# Substitutions in a minibinder against a putative Fis-like DNA-binding protein

The target was a putative Fis-like DNA-binding protein from Pseudomonadota, possibly a single domain of it, with the sequence: MSECSASPDSTLNGDVKQALLRYFDSLEGQDPINLYNMFLGEVERPLLEFVMAHTRGNQSHAAAILGLNRATLRKKLKLYQLL

The starting design was a 94-residue minibinder: DGGEEEEELSEEEAAEAAAIADELAEEAESAEDFAAKLKELRKDPKYTFRQKLKIFSYFMTYMLLKQLERGDEEGVEEIFAYGLIFFLDLLASQ

Here is the predicted structure of the unmutated complex.
Amino acid sequence: MSECSASPDSTLNGDVKQALLRYFDSLEGQDPINLYNMFLGEVERPLLEFVMAHTRGNQSHAAAILGLNRATLRKKLKLYQLL
Amino acid sequence: DGGEEEEELSEEEAAEAAAIADELAEEAESAEDFAAKLKELRKDPKYTFRQKLKIFSYFMTYMLLKQLERGDEEGVEEIFAYGLIFFLDLLASQ
């Protein structure tokens, strides 16, 4: 019996994989540089900015919202010069 | 003068992007809404690559915040996946 899902090649995980393939293809055989940090930096900086503003600087509250421990949050805030 | 290296968008453009993203996040209720609005953003000729990226950055951030406040880990994962797809496709199209 086949275990095919309703959309065997169009799951969200599969869609991410296809997007990665398209992007690497666009690099014409070169490897990307800092892909992880490039993506995270575009999201993480404004995320931290917003949550810190929302909590009016309360790091414990911000950490709870973000699902991070406070030490990890503080490290990230220093990384982005938001302290 | 913090942006003299021709960094990207002006401070005014970044603030505009954040405002647009805030409106998008107010309208989007689910990860699927997020993905749909990202598809529209990607194709919108009104915005440059840099503007789309900045709008995306704030929009994704606001959506992640919604799911994190709800404690919805699956929603967070879905937002992240859709955002990554948009990001990769935007990069690949440039």

The site was a largely hydrophobic, helical surface. Binder helix 3 lay along target F39, E42, V43, P46, L47 and F50. Binder helix 4 covered target L12 to Y23 along with M38 and F39, and its D89 formed a salt bridge with target R22. All structures and binding effects described here were predicted by computation, not measured.

Each mutant was compared with the parent sequence, meaning the best design up to that point. Substitutions always refer to the binder.

## 1. M60A/T61G/L68M

With M60A/T61G/L68M, all in helix 3, predicted affinity was far higher than for the starting design. M60 had rested on target F39 and V43, whereas A60 kept only V43. T61 had contacted target P46 and L47 and hydrogen-bonded to the V43 backbone, while G61 only grazed this surface. M68 reached target L47, where L68 had merely brushed I65 and L66.

Elsewhere, binder Y58, L64 and F87 gained contacts with target F50, L47 and L35, respectively. Smaller residues may have let the helix settle closer, although no single substitution could be credited. All three were carried forward.

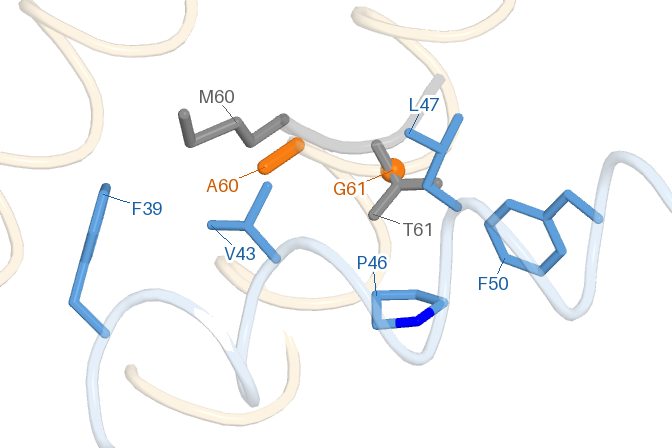
T61G and M60A beside target F39, V43, P46, L47 and F50, with old side chains in gray, new ones in orange and target residues in blue. Dashes in these pictures mark polar contacts in a single prediction; some don't hold up in repeat predictions, and the text doesn't count them.

## 2. L84I

L84I, in helix 4, ranked far lower than the parent sequence. L84 had packed against target F39, but the mutant could not be placed reliably on the target. Isoleucine is the same size as leucine but branches next to the backbone, which may have crowded this position or weakened the helix. Leucine was retained.

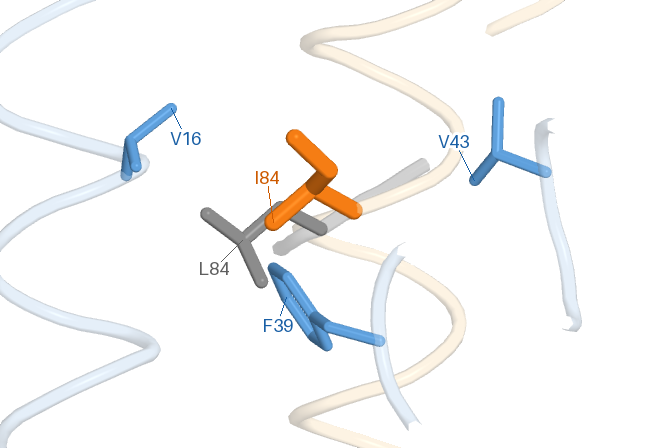
L84I with target V16, F39 and V43.

## 3. A18K/Y62W

Predicted affinity was higher for A18K/Y62W. In helix 1, A18 had made no consistent contact, whereas K18 reached target F50, presumably with the nonpolar stem of its side chain. In helix 3, W62 lay against the same ring, as Y62 had. Fuller coverage of F50 was a plausible explanation, though the two contributions were not separated. This mutant became the parent sequence.

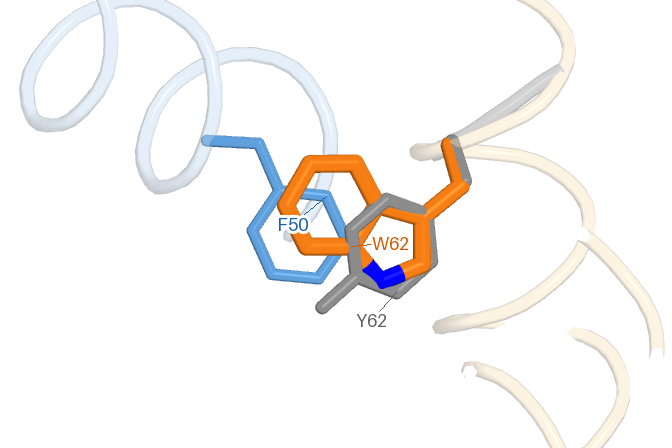
Y62W next to target F50.

## 4. L84R

L84R ranked far lower and was discarded. In the parent sequence, L84 sat against target V16 and F39; with arginine, no dependable binding arrangement emerged. The likely cause was a charged group introduced among nonpolar side chains, where it would lose water without finding a partner.

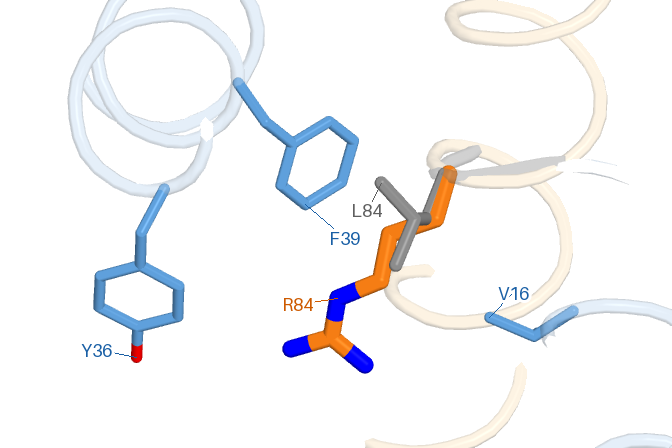
L84R with target V16, Y36 and F39.

## 5. M68K/F80P/L88A

For M68K/F80P/L88A, predicted affinity was far lower, and the mutant was not kept. M68 had covered target L47 and L66, F80 had covered F39 and V43, and L88 had nestled among A19, L20, Y23 and L35. The modelled complex was too uncertain to show new contacts. Each substitution carried a risk: lysine added charge at a hydrophobic patch, proline could break helix 4, and alanine could leave a cavity.

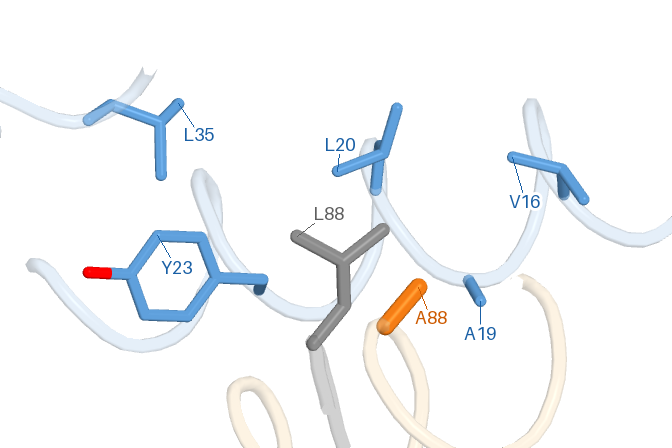
L88A with target V16, A19, L20, Y23 and L35.

## 6. M68I/E69R

M68I/E69R ranked about level with the parent sequence, which was retained. I68 kept target L47 and exchanged L66 for I65. E69 had leaned on target H54 and hydrogen-bonded to it, whereas R69 hardly reached it. Binder L64 gained target V43, but binder K18 lost F50 and binder L65 lost H54. These gains and losses may have offset one another.

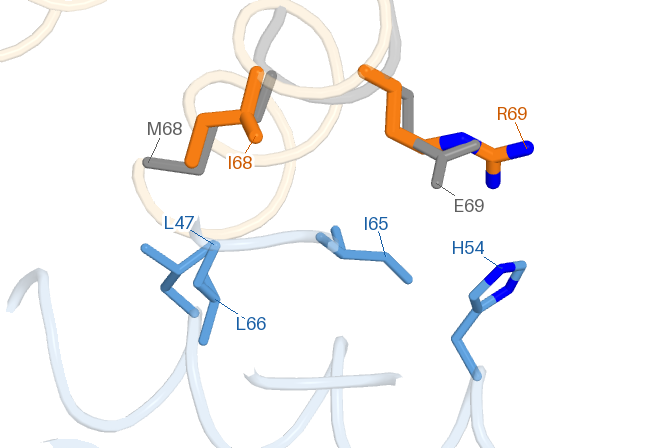
M68I and E69R with target L47, H54, I65 and L66.

## 7. A81R

A81R lowered predicted affinity and was dropped. A81, in helix 4, had contacted target L12. Arginine kept that contact, reached V16, and added a salt bridge to target D9 and a hydrogen bond to N13, while binder L65 lost target H54. The contacts did not readily explain the result, although polar bonds near a possibly mobile target terminus may not repay the cost of ordering a long side chain.

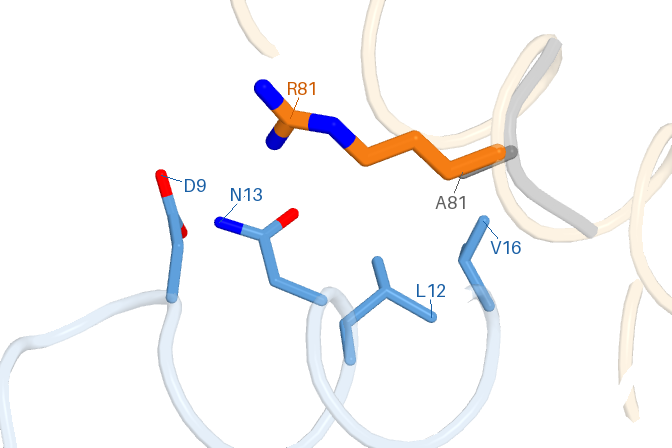
A81R with target D9, L12, N13 and V16.

## 8. K18R/F56V/L91A

The K18R/F56V/L91A mutant ranked far lower and was set aside. R18 stayed on target F50 and added a salt bridge to E49. However, V56 lost the contacts F56 had made with target F39 and V43, and A91 kept Y23 but lost M38. Binder Y58 gained target P46, while binder L53 lost E42 and binder L65 lost V51 and H54. The loss of hydrophobic packing probably outweighed the new charge pair.

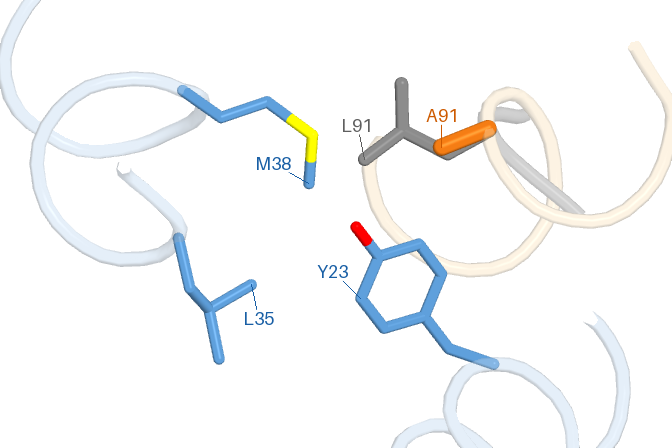
L91A with target Y23, L35 and M38.

## 9. S57Y/A92L

S57Y/A92L gave a far lower predicted affinity, so the parent sequence stood. S57, in helix 3, had hydrogen-bonded to the backbone of target E42, and A92, in helix 4, had rested on target Y23. No credible placement was found for the mutant. Both substitutions added bulk where a small residue lay close to the target, and either could have forced the surfaces apart.

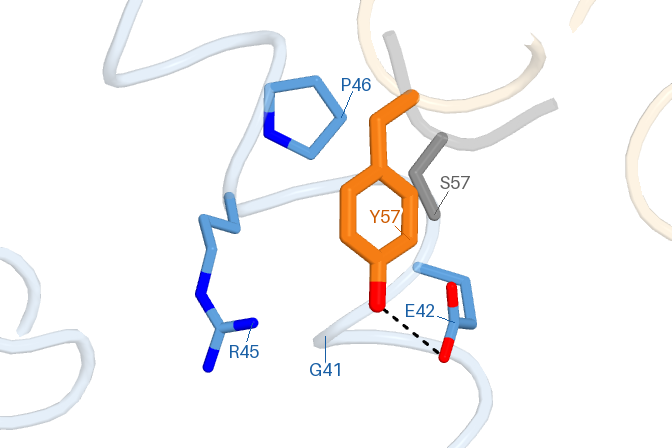
S57Y with target G41, E42, R45 and P46.

## 10. G61M

Predicted affinity was far lower with G61M. Methionine packed against target P46, L47 and F50, which glycine had only skimmed, and binder Y58 and L65 gained P46 and L47, respectively. However, binder K18 and Y58 both lost target F50, and binder A60 lost V43. The side chain appeared to act as a wedge that displaced its neighbours, consistent with the earlier gain when T61 was among the residues made smaller. Glycine was retained.

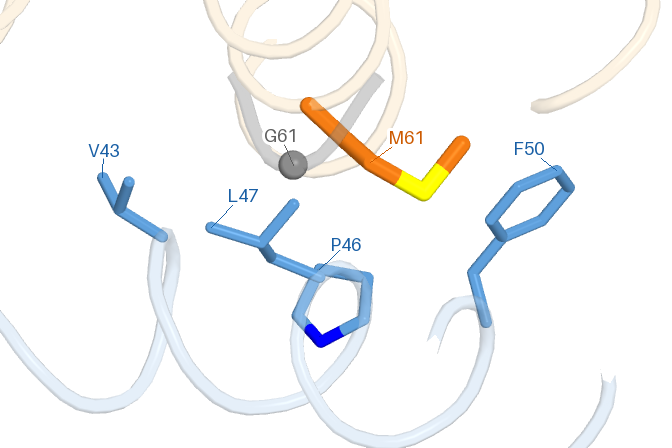
G61M with target V43, P46, L47 and F50.

## 11. A60V/L65R/L88E

A60V/L65R/L88E ranked far below the parent sequence and was not pursued. A60 had contacted target V43, L65 had covered F50, V51 and H54, and L88 had lain among A19, L20, Y23 and L35. The mutant's position on the target was unresolved. Charging two hydrophobic anchors was probably costly, and valine may also have crowded V43.

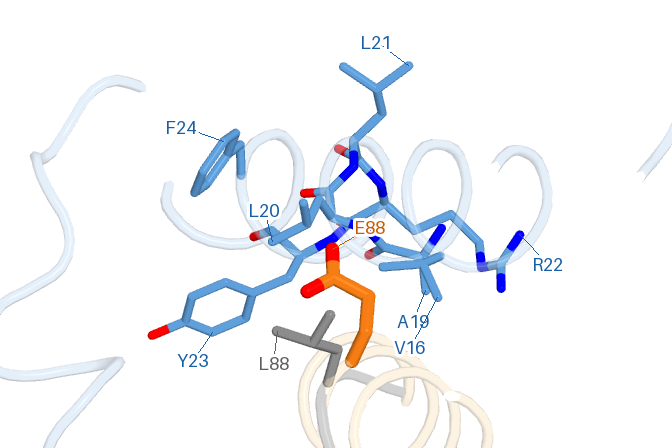
L88E, with the mutant superimposed on the parent sequence's pose, near target V16, A19, L20, L21, R22, Y23 and F24.

## 12. E32K/W62Y/E78Q

E32K/W62Y/E78Q left predicted affinity essentially unchanged and was not adopted. In helix 2, E32 had lacked a steady contact, and K32 only brushed target S2. Y62 and Q78 preserved the contacts with target F50 and L12, respectively, and binder K18 gained a salt bridge to target E49. The tolerance of tyrosine suggested that A18K had mattered more than Y62W in mutant 3, although the accompanying substitutions left this uncertain.

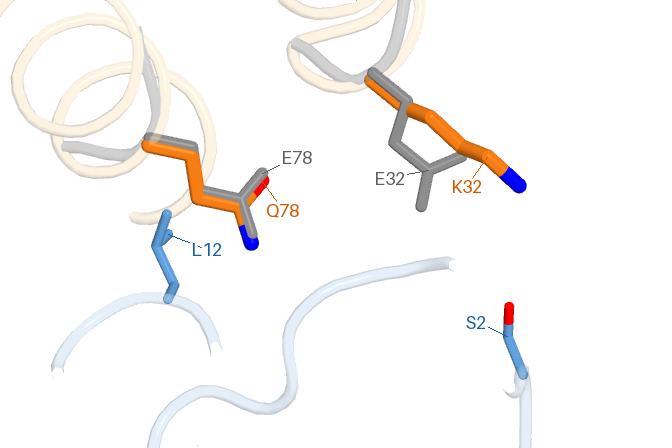
E78Q and E32K with target S2 and L12.

## 13. L53R/F56L/E78L

L53R/F56L/E78L ranked far lower, leaving the parent sequence in place. L53 had contacted target E42, F56 had covered F39 and V43, and E78 had rested on L12. Although arginine might have paired with E42 and leucine might have suited L12, no reliable complex was obtained. As in mutant 8, removal of the F56 ring was a possible cause, but it was not tested alone.

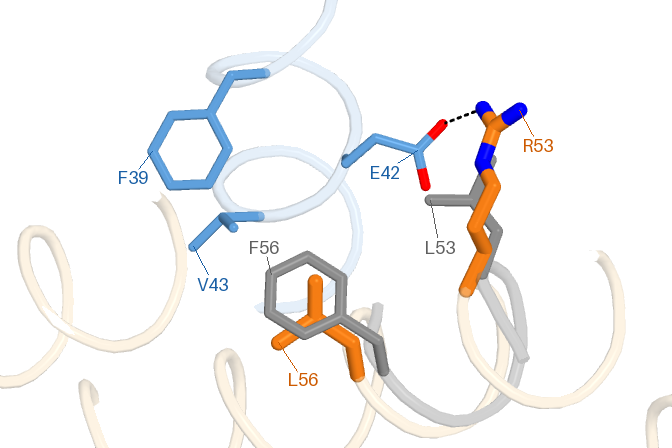
F56L and L53R with target F39, E42 and V43.

## 14. E69M

Predicted affinity was higher with E69M, in helix 3. Methionine gave up the glutamate's hydrogen bond to target H54 but still packed against that residue and extended to target I65. Binder L64 gained target V43, and binder L65 lost H54. A flexible, nonpolar side chain apparently suited this edge of the site better than a charged one. The substitution was incorporated into the parent sequence.

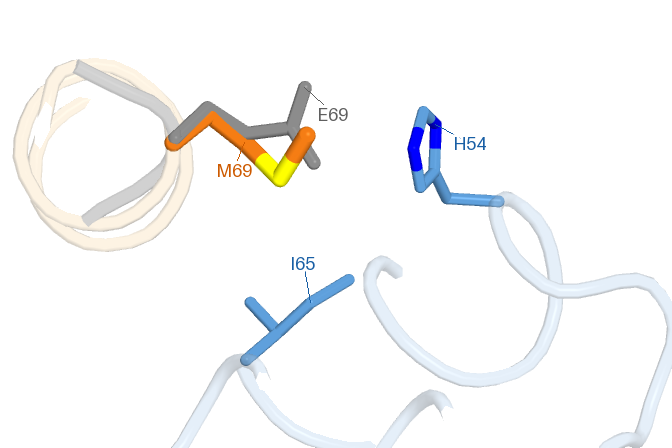
E69M with target H54 and I65.

## 15. G2S/W62M/I79V

G2S/W62M/I79V ranked about the same as the parent sequence and did not replace it. Neither position 2, in a loop, nor position 79, in helix 4, engaged the target consistently before or after substitution. M62 took over the contact with target F50, suggesting that an aromatic ring was not required there.

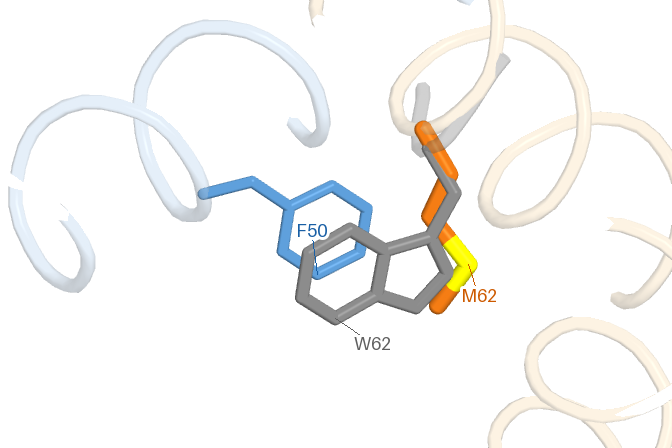
W62M next to target F50.

## 16. L84F

L84F made no appreciable difference to predicted affinity, and leucine was kept. L84 had contacted target F39, while phenylalanine also reached V16, L20 and L35, with no net benefit. The position evidently had room for a larger nonpolar group, so the result for L84I more likely reflected branching near the backbone than a shortage of space overall.

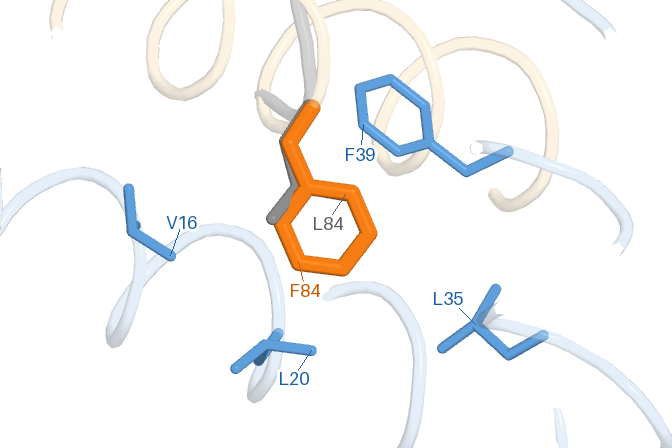
L84F with target V16, L20, L35 and F39.

## 17. L65E/L88M

L65E/L88M ranked far lower and was rejected. Like the leucines they replaced, E65 contacted target F50 and V51, and M88 contacted A19, L20, Y23 and L35. The contacts alone therefore did not account for the decline. Burying a carboxylate against nonpolar residues seemed the likelier cause, although a poorer methionine fit could not be excluded.

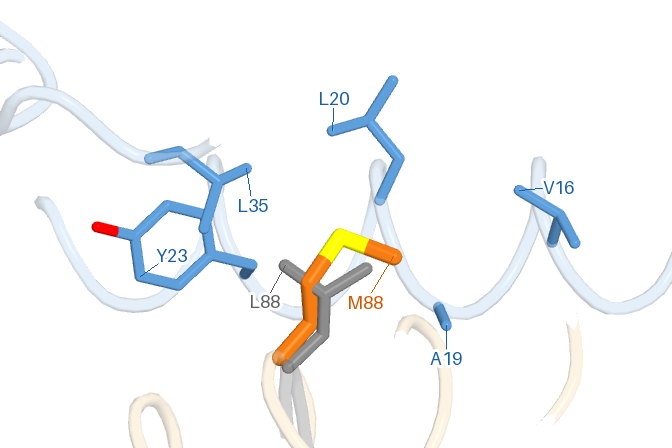
L88M with target V16, A19, L20, Y23 and L35.

## 18. W62M/E78Q

For W62M/E78Q, predicted affinity was comparable to that of the parent sequence, which was retained. M62 kept the tryptophan's contact with target F50, and Q78 kept the glutamate's contact with target L12. In agreement with mutants 12 and 15, neither the ring at position 62 nor the charge at position 78 appeared essential.

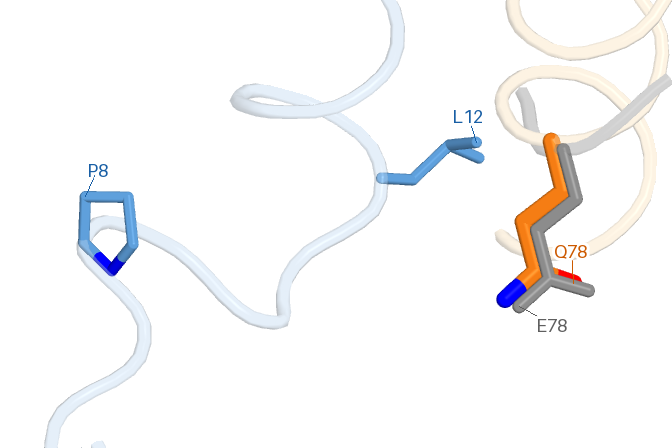
E78Q with target P8 and L12.

## Final design

The best design was mutant 14, which differed from the start by A18K/M60A/T61G/Y62W/L68M/E69M. It ranked far higher than the starting design, and its interface was predicted with confidence.

Its sequence was: DGGEEEEELSEEEAAEAKAIADELAEEAESAEDFAAKLKELRKDPKYTFRQKLKIFSYFAGWMLLKQMMRGDEEGVEEIFAYGLIFFLDLLASQ

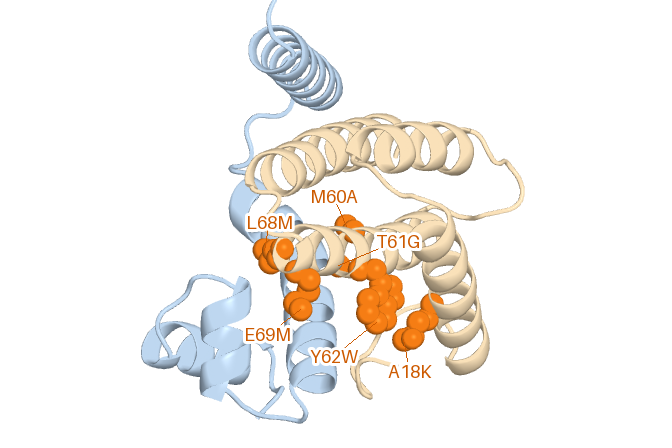
The whole final complex, with the target in pale blue, the binder in pale orange and side chains that differ from the start as orange spheres.

## What the predictions favored

The predictions favored two closely seated binder helices with nonpolar side chains facing the target. Binder F56, F80, L84 and F87 gathered around target F39, while I85, L88 and L91 covered the stretch from target D15 to Y23. Position 84 accepted leucine or phenylalanine, but not isoleucine or arginine. Mutants that replaced F56, F80, L88 or L91 all ranked far lower, though always with other substitutions present.

Small residues were favored where the helices approached the target most closely. The clearest cases were binder G61, facing target V43, P46, L47 and F50, and binder A81, facing L12. Evidence for S57, A60 and A92 came only from combined substitutions.

Target F50 was surrounded by binder K18, Y58, W62 and L65, with tyrosine or methionine also tolerated at position 62. Further along, binder L64, M68 and M69 supplied nonpolar cover for target L47, H54, I65 and L66, and methionine was preferred to glutamate at position 69. The final interface kept the hydrogen bond from binder S57 to the target E42 backbone and the salt bridge from binder D89 to target R22, but mutants with added salt bridges ranked no higher.

Overall, the predictions argued against charge at binder positions 65, 84 and 88, proline within helix 4, smaller hydrophobic anchors, and bulk at the points of closest approach, even when that bulk made new contacts.